The starting design is a 74-residue minibinder made of beta strands and a helix, and it has no dependable modelled position on its target, a cadherin domain of human protocadherin-15. Nothing here has been tested in the laboratory: the structures and all changes in binding are computed predictions.

Target sequence: PEISYDVYVYTDMRPGDSVIQLTAVDADEGSNGEITYEILVGAQGDFIINKTTGLITIAPGVEMIVGRTYALTVQAADNAPPAERRNSICTVYIEVLPPNNQSPPRF

Starting binder sequence: DERFEYGNFVAELFEGQDGDNRYLAANIEPLDKELNKGRAYIVATIVLRGYKRLKDARRMARHILRQLERRARQ

Backbone model:
């Protein structure tokens, strides 16, 4: 099964605010090679990822709308030759909530 | 500074700063790294914005771990 993460964004967040920071780790090799991050599907134009750092932010000019949900498919791939290239896939589930700073989400 | 586990995942809570804004974040990673040996895996840092009290942010982090574990079993 693939790794997935659940995160929430709020309608008072602004473009450029951090949603989630993803970091690819190679358990056997540590910090080998350059990693490129990409949202393959699911952003619907509302989220972007920094190809180098893996930081997902709210896209420029976007306003969050309560009740929307997203399932972002994110790939982290090294720059090795194709025969040696490794990649990892994760899914980031996003739900947009109203700005109620005093209330936890319902469980 | 806070660490807790659920299923095959561990979360570590920490406080960060972005300019003048302090925030609480959770680093989430697989607990058993031996199962990931020979593979690259993705660690997440999730910002827990919108909470005034630390205990509410902790509750959110635990909720996220429970959902992660539930989906990992599927």
């Amino acid at each position: 099964p693939e790794i997935s993460y659940d995160v929430y964004v709020y309608t008072d967040m602004r473009p450029g605010d951090s949603v989630i920071q993803l970091t690819a780790v190679d358990a056997d090799e540590g910090s080998n090679g350059e990693i490129t991050y990409e949202i393959l599907v699911g952003a619907q134009g509302d989220f972007i990822i920094n190809k180098t750092t893996g930081l997902i932010t709210i896209a420029p000019g976007v306003e969050m709308i309560v009740g929307r949900t997203y399932a972002l498919t994110v790939q982290a791939a090294d720059n090795a030759p194709p025969a040696e290239r490794r990649n990892s896939i994760c899914t980031v589930y996003i739900e947009v909530l109203p700005p109620n700073n005093q209330s936890p989400p319902r469980f | 500074d806070e660490r807790f586990e659920y299923g095959n995942f561990v979360a570590e809570l920490f406080e960060g700063q972005d300019g003048d804004n302090r925030y609480l974040a959770a680093n989430i990673e697989p607990l058993d790294k031996e199962l990931n040996k020979g593979r690259a895996y993705i660690v997440a840092t999730i910002v827990l914005r919108g909470y005034k009290r630390l205990k509410d942010a902790r509750r959110m982090a635990r909720h996220i771990l429970r959902q992660l574990e539930r989906r990992a079993r599927q």

What happens with V43H, in the binder's fourth strand? Predicted binding is reduced. Histidine is more polar than valine and less inclined to form a strand, but neither design docks reliably, so no contact can be blamed.

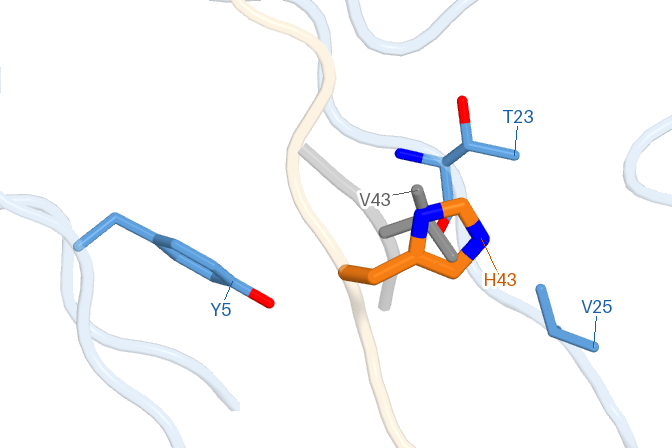
V43H with target residues Y5, T23 and V25, showing the old side chain in gray, the new one in orange and the target's residues in blue. Each close-up shows one of several predicted models, with close polar atoms joined by dashes; the text counts only contacts that most of the models share.

How does A44I, one position along, compare with the starting design? It scores below it. A methyl group becomes a branched side chain that may need more room than is available, though the binder's placement is too uncertain to tell.

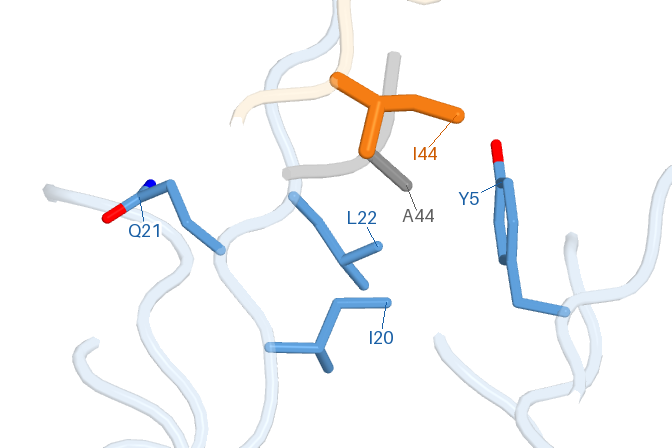
A44I with target residues Y5, I20, Q21 and L22.

What does Y41R do in the same strand? It is predicted to weaken binding. An aromatic ring gives way to a flexible, positively charged chain, but with no settled arrangement before or after, the cause stays open.

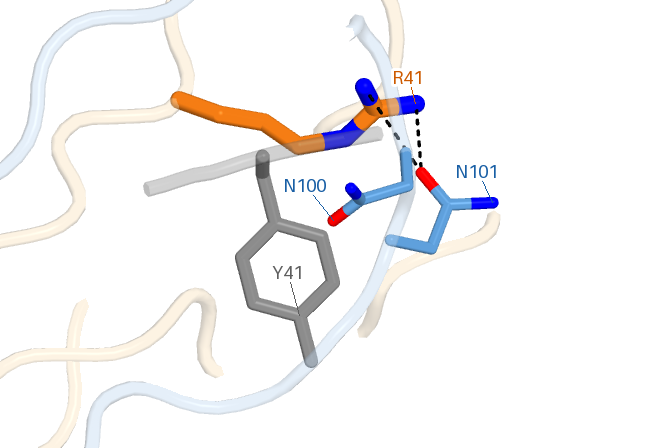
Y41R with target residues N100 and N101, the old binder superimposed on the new pose.

What about D56T, in the binder's helix? This variant is a poorer predicted binder than the start. Threonine removes a negative charge and branches close to the backbone, and there are no trustworthy contacts to show whether either matters.

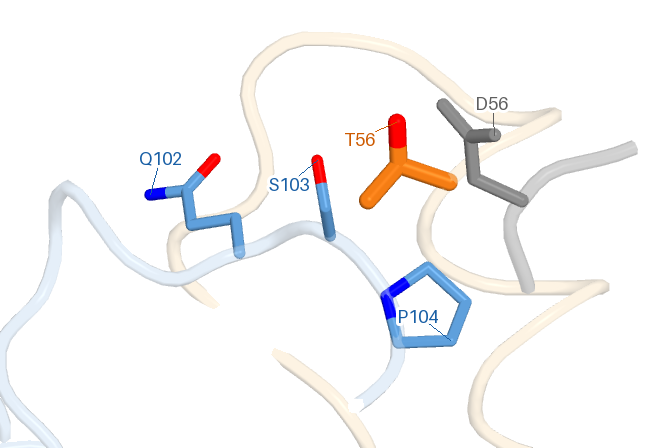
D56T with target residues Q102, S103 and P104.

How does the loop before the binder's fourth strand respond to G38W? Predicted binding is reduced, so the starting design remains the best design so far. Glycine allows backbone shapes that tryptophan resists, which is a possible reason, although neither design has a clear position on the target.

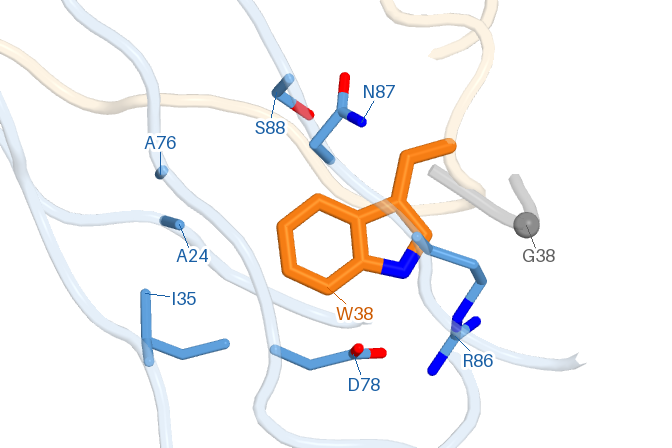
G38W with target residues including A24, A76, R86 and S88, the old binder superimposed on the new pose.

What comes of L68V, in the helix? It scores far above the start and is carried forward. The binder now takes a well-defined position, with its V68 resting against target Y5. Valine is one carbon smaller than leucine and still nonpolar, so it may let the helix settle over the tyrosine ring where leucine would crowd it.

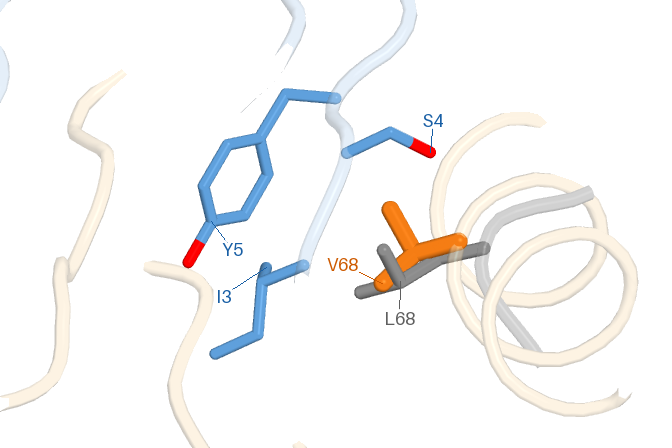
L68V with target residues I3, S4 and Y5.

What if I42L in the fourth strand is combined with R71L in the helix? The pair is predicted to weaken binding greatly, and the docking becomes uncertain. Beforehand, binder I42 nestles against target L22, S88 and C90 and hydrogen-bonds through its backbone to target Y5. Binder R71 lies against target S4 and Y93 and forms a salt bridge with target D6. Leucine cannot replace that charge pair, and it branches differently from isoleucine, so either substitution could be responsible.

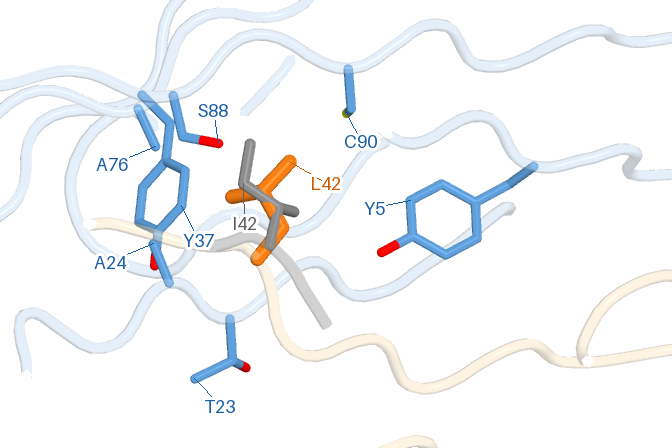
I42L with target residues including Y5, A24, S88 and C90.

How does A44L fare in the fourth strand? It is a much poorer predicted binder than the best design so far. Binder A44 fits against target Y5 and I20, whereas the leucine variant cannot be placed reliably. Since isoleucine also lost ground here, the likely reading is that this space suits a small side chain.

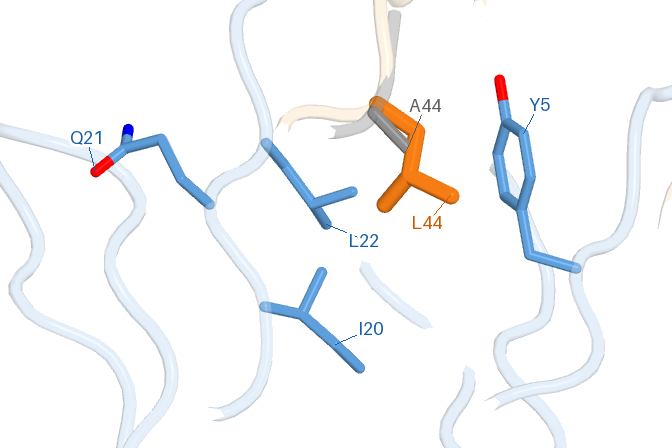
A44L with target residues Y5, I20, Q21 and L22.

What does R49D, a charge reversal in the loop after that strand, do? Predicted binding is sharply reduced. Binder R49 lies along target Y10 and M13, hydrogen-bonds through its backbone to that tyrosine, and makes another hydrogen bond to the backbone of target S18. With aspartate, no dependable arrangement remains. Its short side chain probably offers less packing surface, and its charge may be unwelcome near target D17.

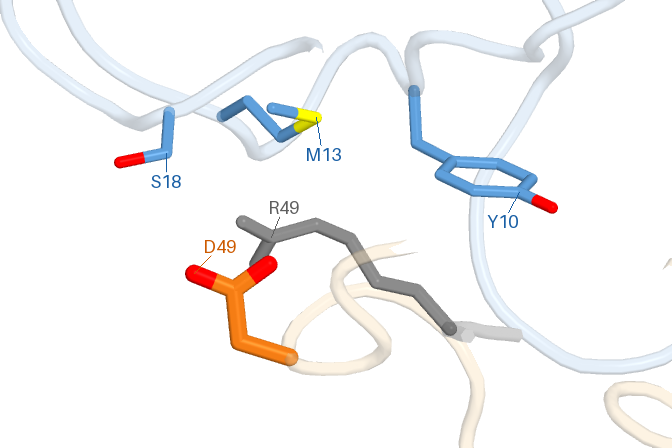
R49D with target residues Y10, M13 and S18, the variant superimposed on the earlier design's pose.

What about G50L in that loop together with Q67Y in the helix? The variant scores far below the best design so far. Binder G50 only grazes target N101, and binder Q67 rests on target D6; after the substitutions, the binder's position is unclear. Lost loop flexibility or a bulky ring beside the aspartate might be the cause, but the two cannot be separated.

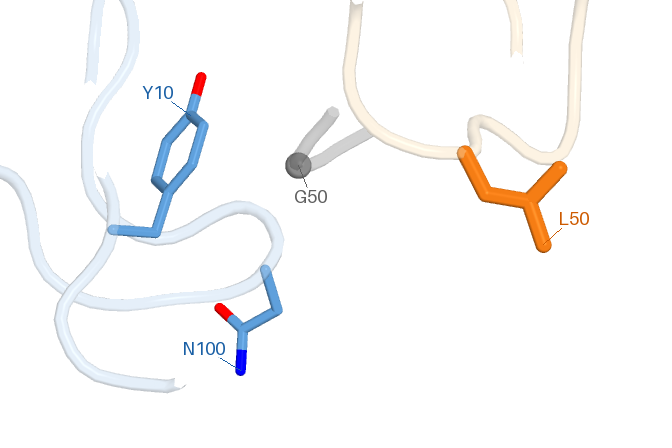
G50L with target residues Y10 and N100, the variant superimposed on the earlier design's pose.

How does the binder take I28W, in its third strand, paired with the loop substitution G50D? Predicted binding is greatly reduced, and the defined docking is lost. Binder I28 had pressed against target Y5, while binder G50 had just brushed target N101. Tryptophan adds bulk and aspartate adds charge, and this variant alone does not say which matters.

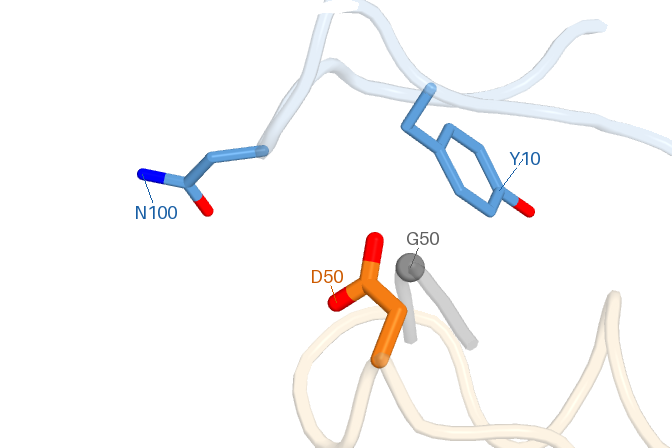
G50D with target residues Y10 and N100.

What is the effect of H63F, in the helix? Predicted binding is essentially unchanged, and histidine is kept. Binder H63 hydrogen-bonds to target Y8 and touches both Y8 and F107, whereas phenylalanine retains only the F107 contact. Elsewhere, binder I42 gains contact with target A76, and binder V43 with target T23 and V25, which may offset the loss.

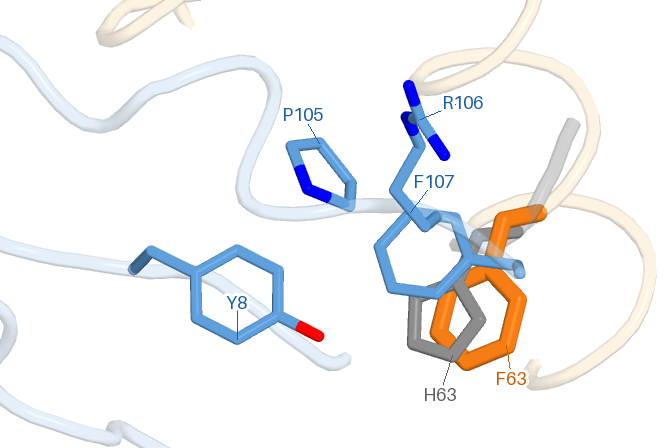
H63F with target residues Y8, P105, R106 and F107.

What does I28W do on its own? It gives a far poorer predicted binder. Isoleucine's contact with target Y5 gives way to an uncertain placement, suggesting that tryptophan is too large here. This substitution is enough to account for a large loss in the earlier pair, leaving the effect of G50D unknown.

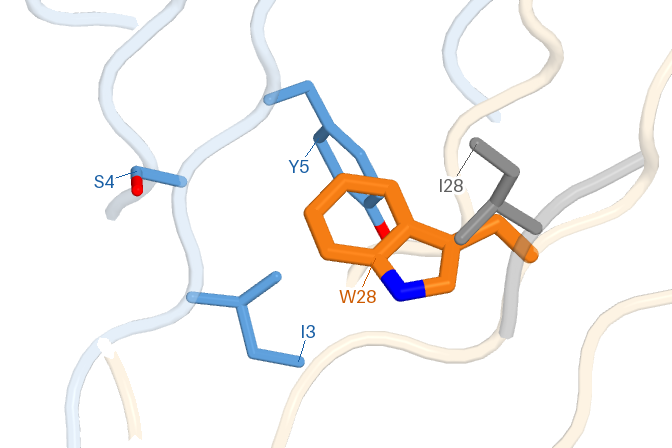
I28W with target residues I3, S4 and Y5, the variant superimposed on the earlier design's pose.

How does V47F, toward the end of the fourth strand, turn out? It is predicted to strengthen binding and joins L68V in the best design so far. Valine makes no consistent contact with the target, but phenylalanine reaches target S18, V19, I20 and L55, and its backbone hydrogen-bonds to that of V19. The ring plausibly covers a largely nonpolar patch beyond valine's reach. Binder R39 also gains contact with target P1, and binder V43 with target T23 and V25, while binder T45 loses its packing against target Q21.

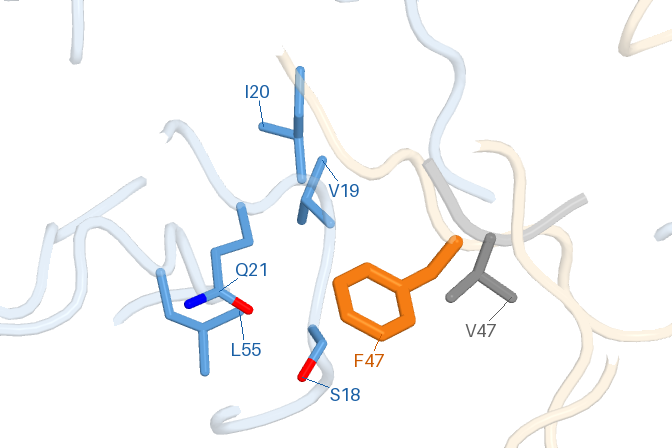
V47F with target residues S18, V19, I20, Q21 and L55.

What follows from L24F, in the binder's third strand? The variant scores above the best design so far and replaces it. Neither side chain has a lasting contact with the target, so direct packing does not explain the result. Binder Y51 gains contact with target Y10, and binder R59 shifts from target F107 to P104, which could reflect a small adjustment within the binder's fold.

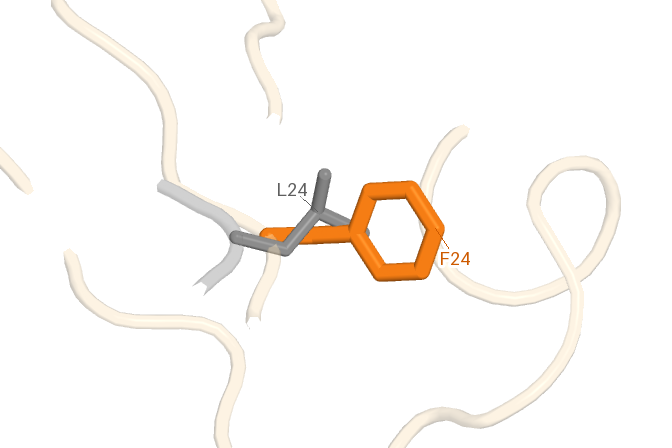
L24F, with no target residue near enough to be drawn.

What happens with N36Y and R49L, in the loops on either side of the fourth strand? Predicted binding is improved, and both are kept. Binder N36 only skims target P1 and A27, whereas tyrosine lies against target P1 and I3, nonpolar partners that suit a ring. By this stage binder R49 rests against target D17, and leucine does the same. Binder A40 gains a backbone hydrogen bond to target S88, and binder I42 loses contact with target I89. The tyrosine's packing is a plausible contributor, but neither substitution is tested alone.

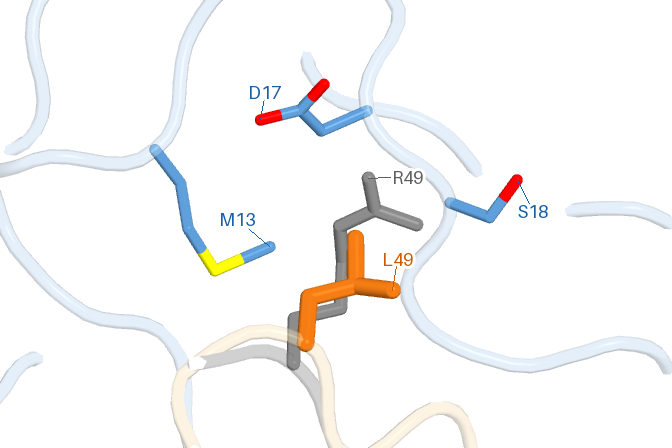
R49L with target residues M13, D17 and S18.

The best design overall carries L24F, N36Y, V47F, R49L and L68V. It is a far better predicted binder than the start, and its interface is modelled with confidence.

Final binder sequence: DERFEYGNFVAELFEGQDGDNRYFAANIEPLDKELYKGRAYIVATIFLLGYKRLKDARRMARHILRQVERRARQ

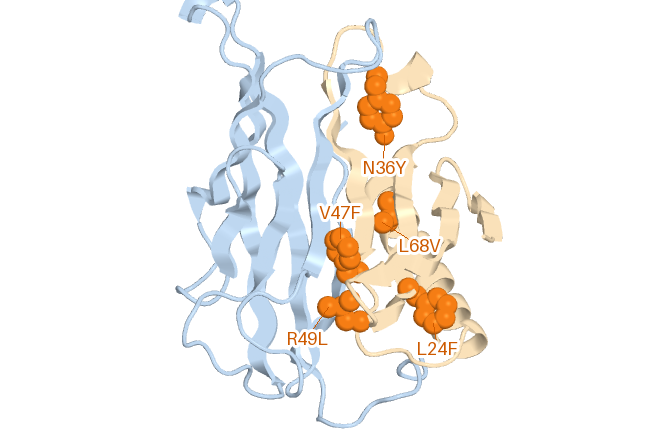
The whole final complex, with the target in pale blue, the binder in pale orange and the side chains that differ from the start as orange spheres.

The predictions favor a binder that pairs a strand with the target's own. Binder R39, Y41, V43, T45 and F47 make backbone hydrogen bonds with target A27, V25, T23, Q21 and V19, respectively. Along this stretch, the favored design has an aromatic ring at 47 for the patch around target I20 and L55, and isoleucine at 42 against target L22 and C90. It also keeps G38, Y41 and V43, although the alternatives there were judged without a reliable structure.

Around target Y5, size appears to matter most. The predictions favor compact nonpolar side chains on the binder: valine at 68, alanine at 44 and isoleucine at 28. Every larger residue tried at these positions scores lower.

The binder's helix supplies further contacts, with positive R71 against target D6, M60 against target Y8, P104, P105 and F107, and either histidine or phenylalanine at 63. In the binder's loops, tyrosine at 36 and leucine at 49 are favored as a pair, and phenylalanine at 24 seems to help indirectly. The predictions argue against crowding target Y5, putting aspartate at binder position 49, or making the combined substitutions I42L with R71L, or G50L with Q67Y.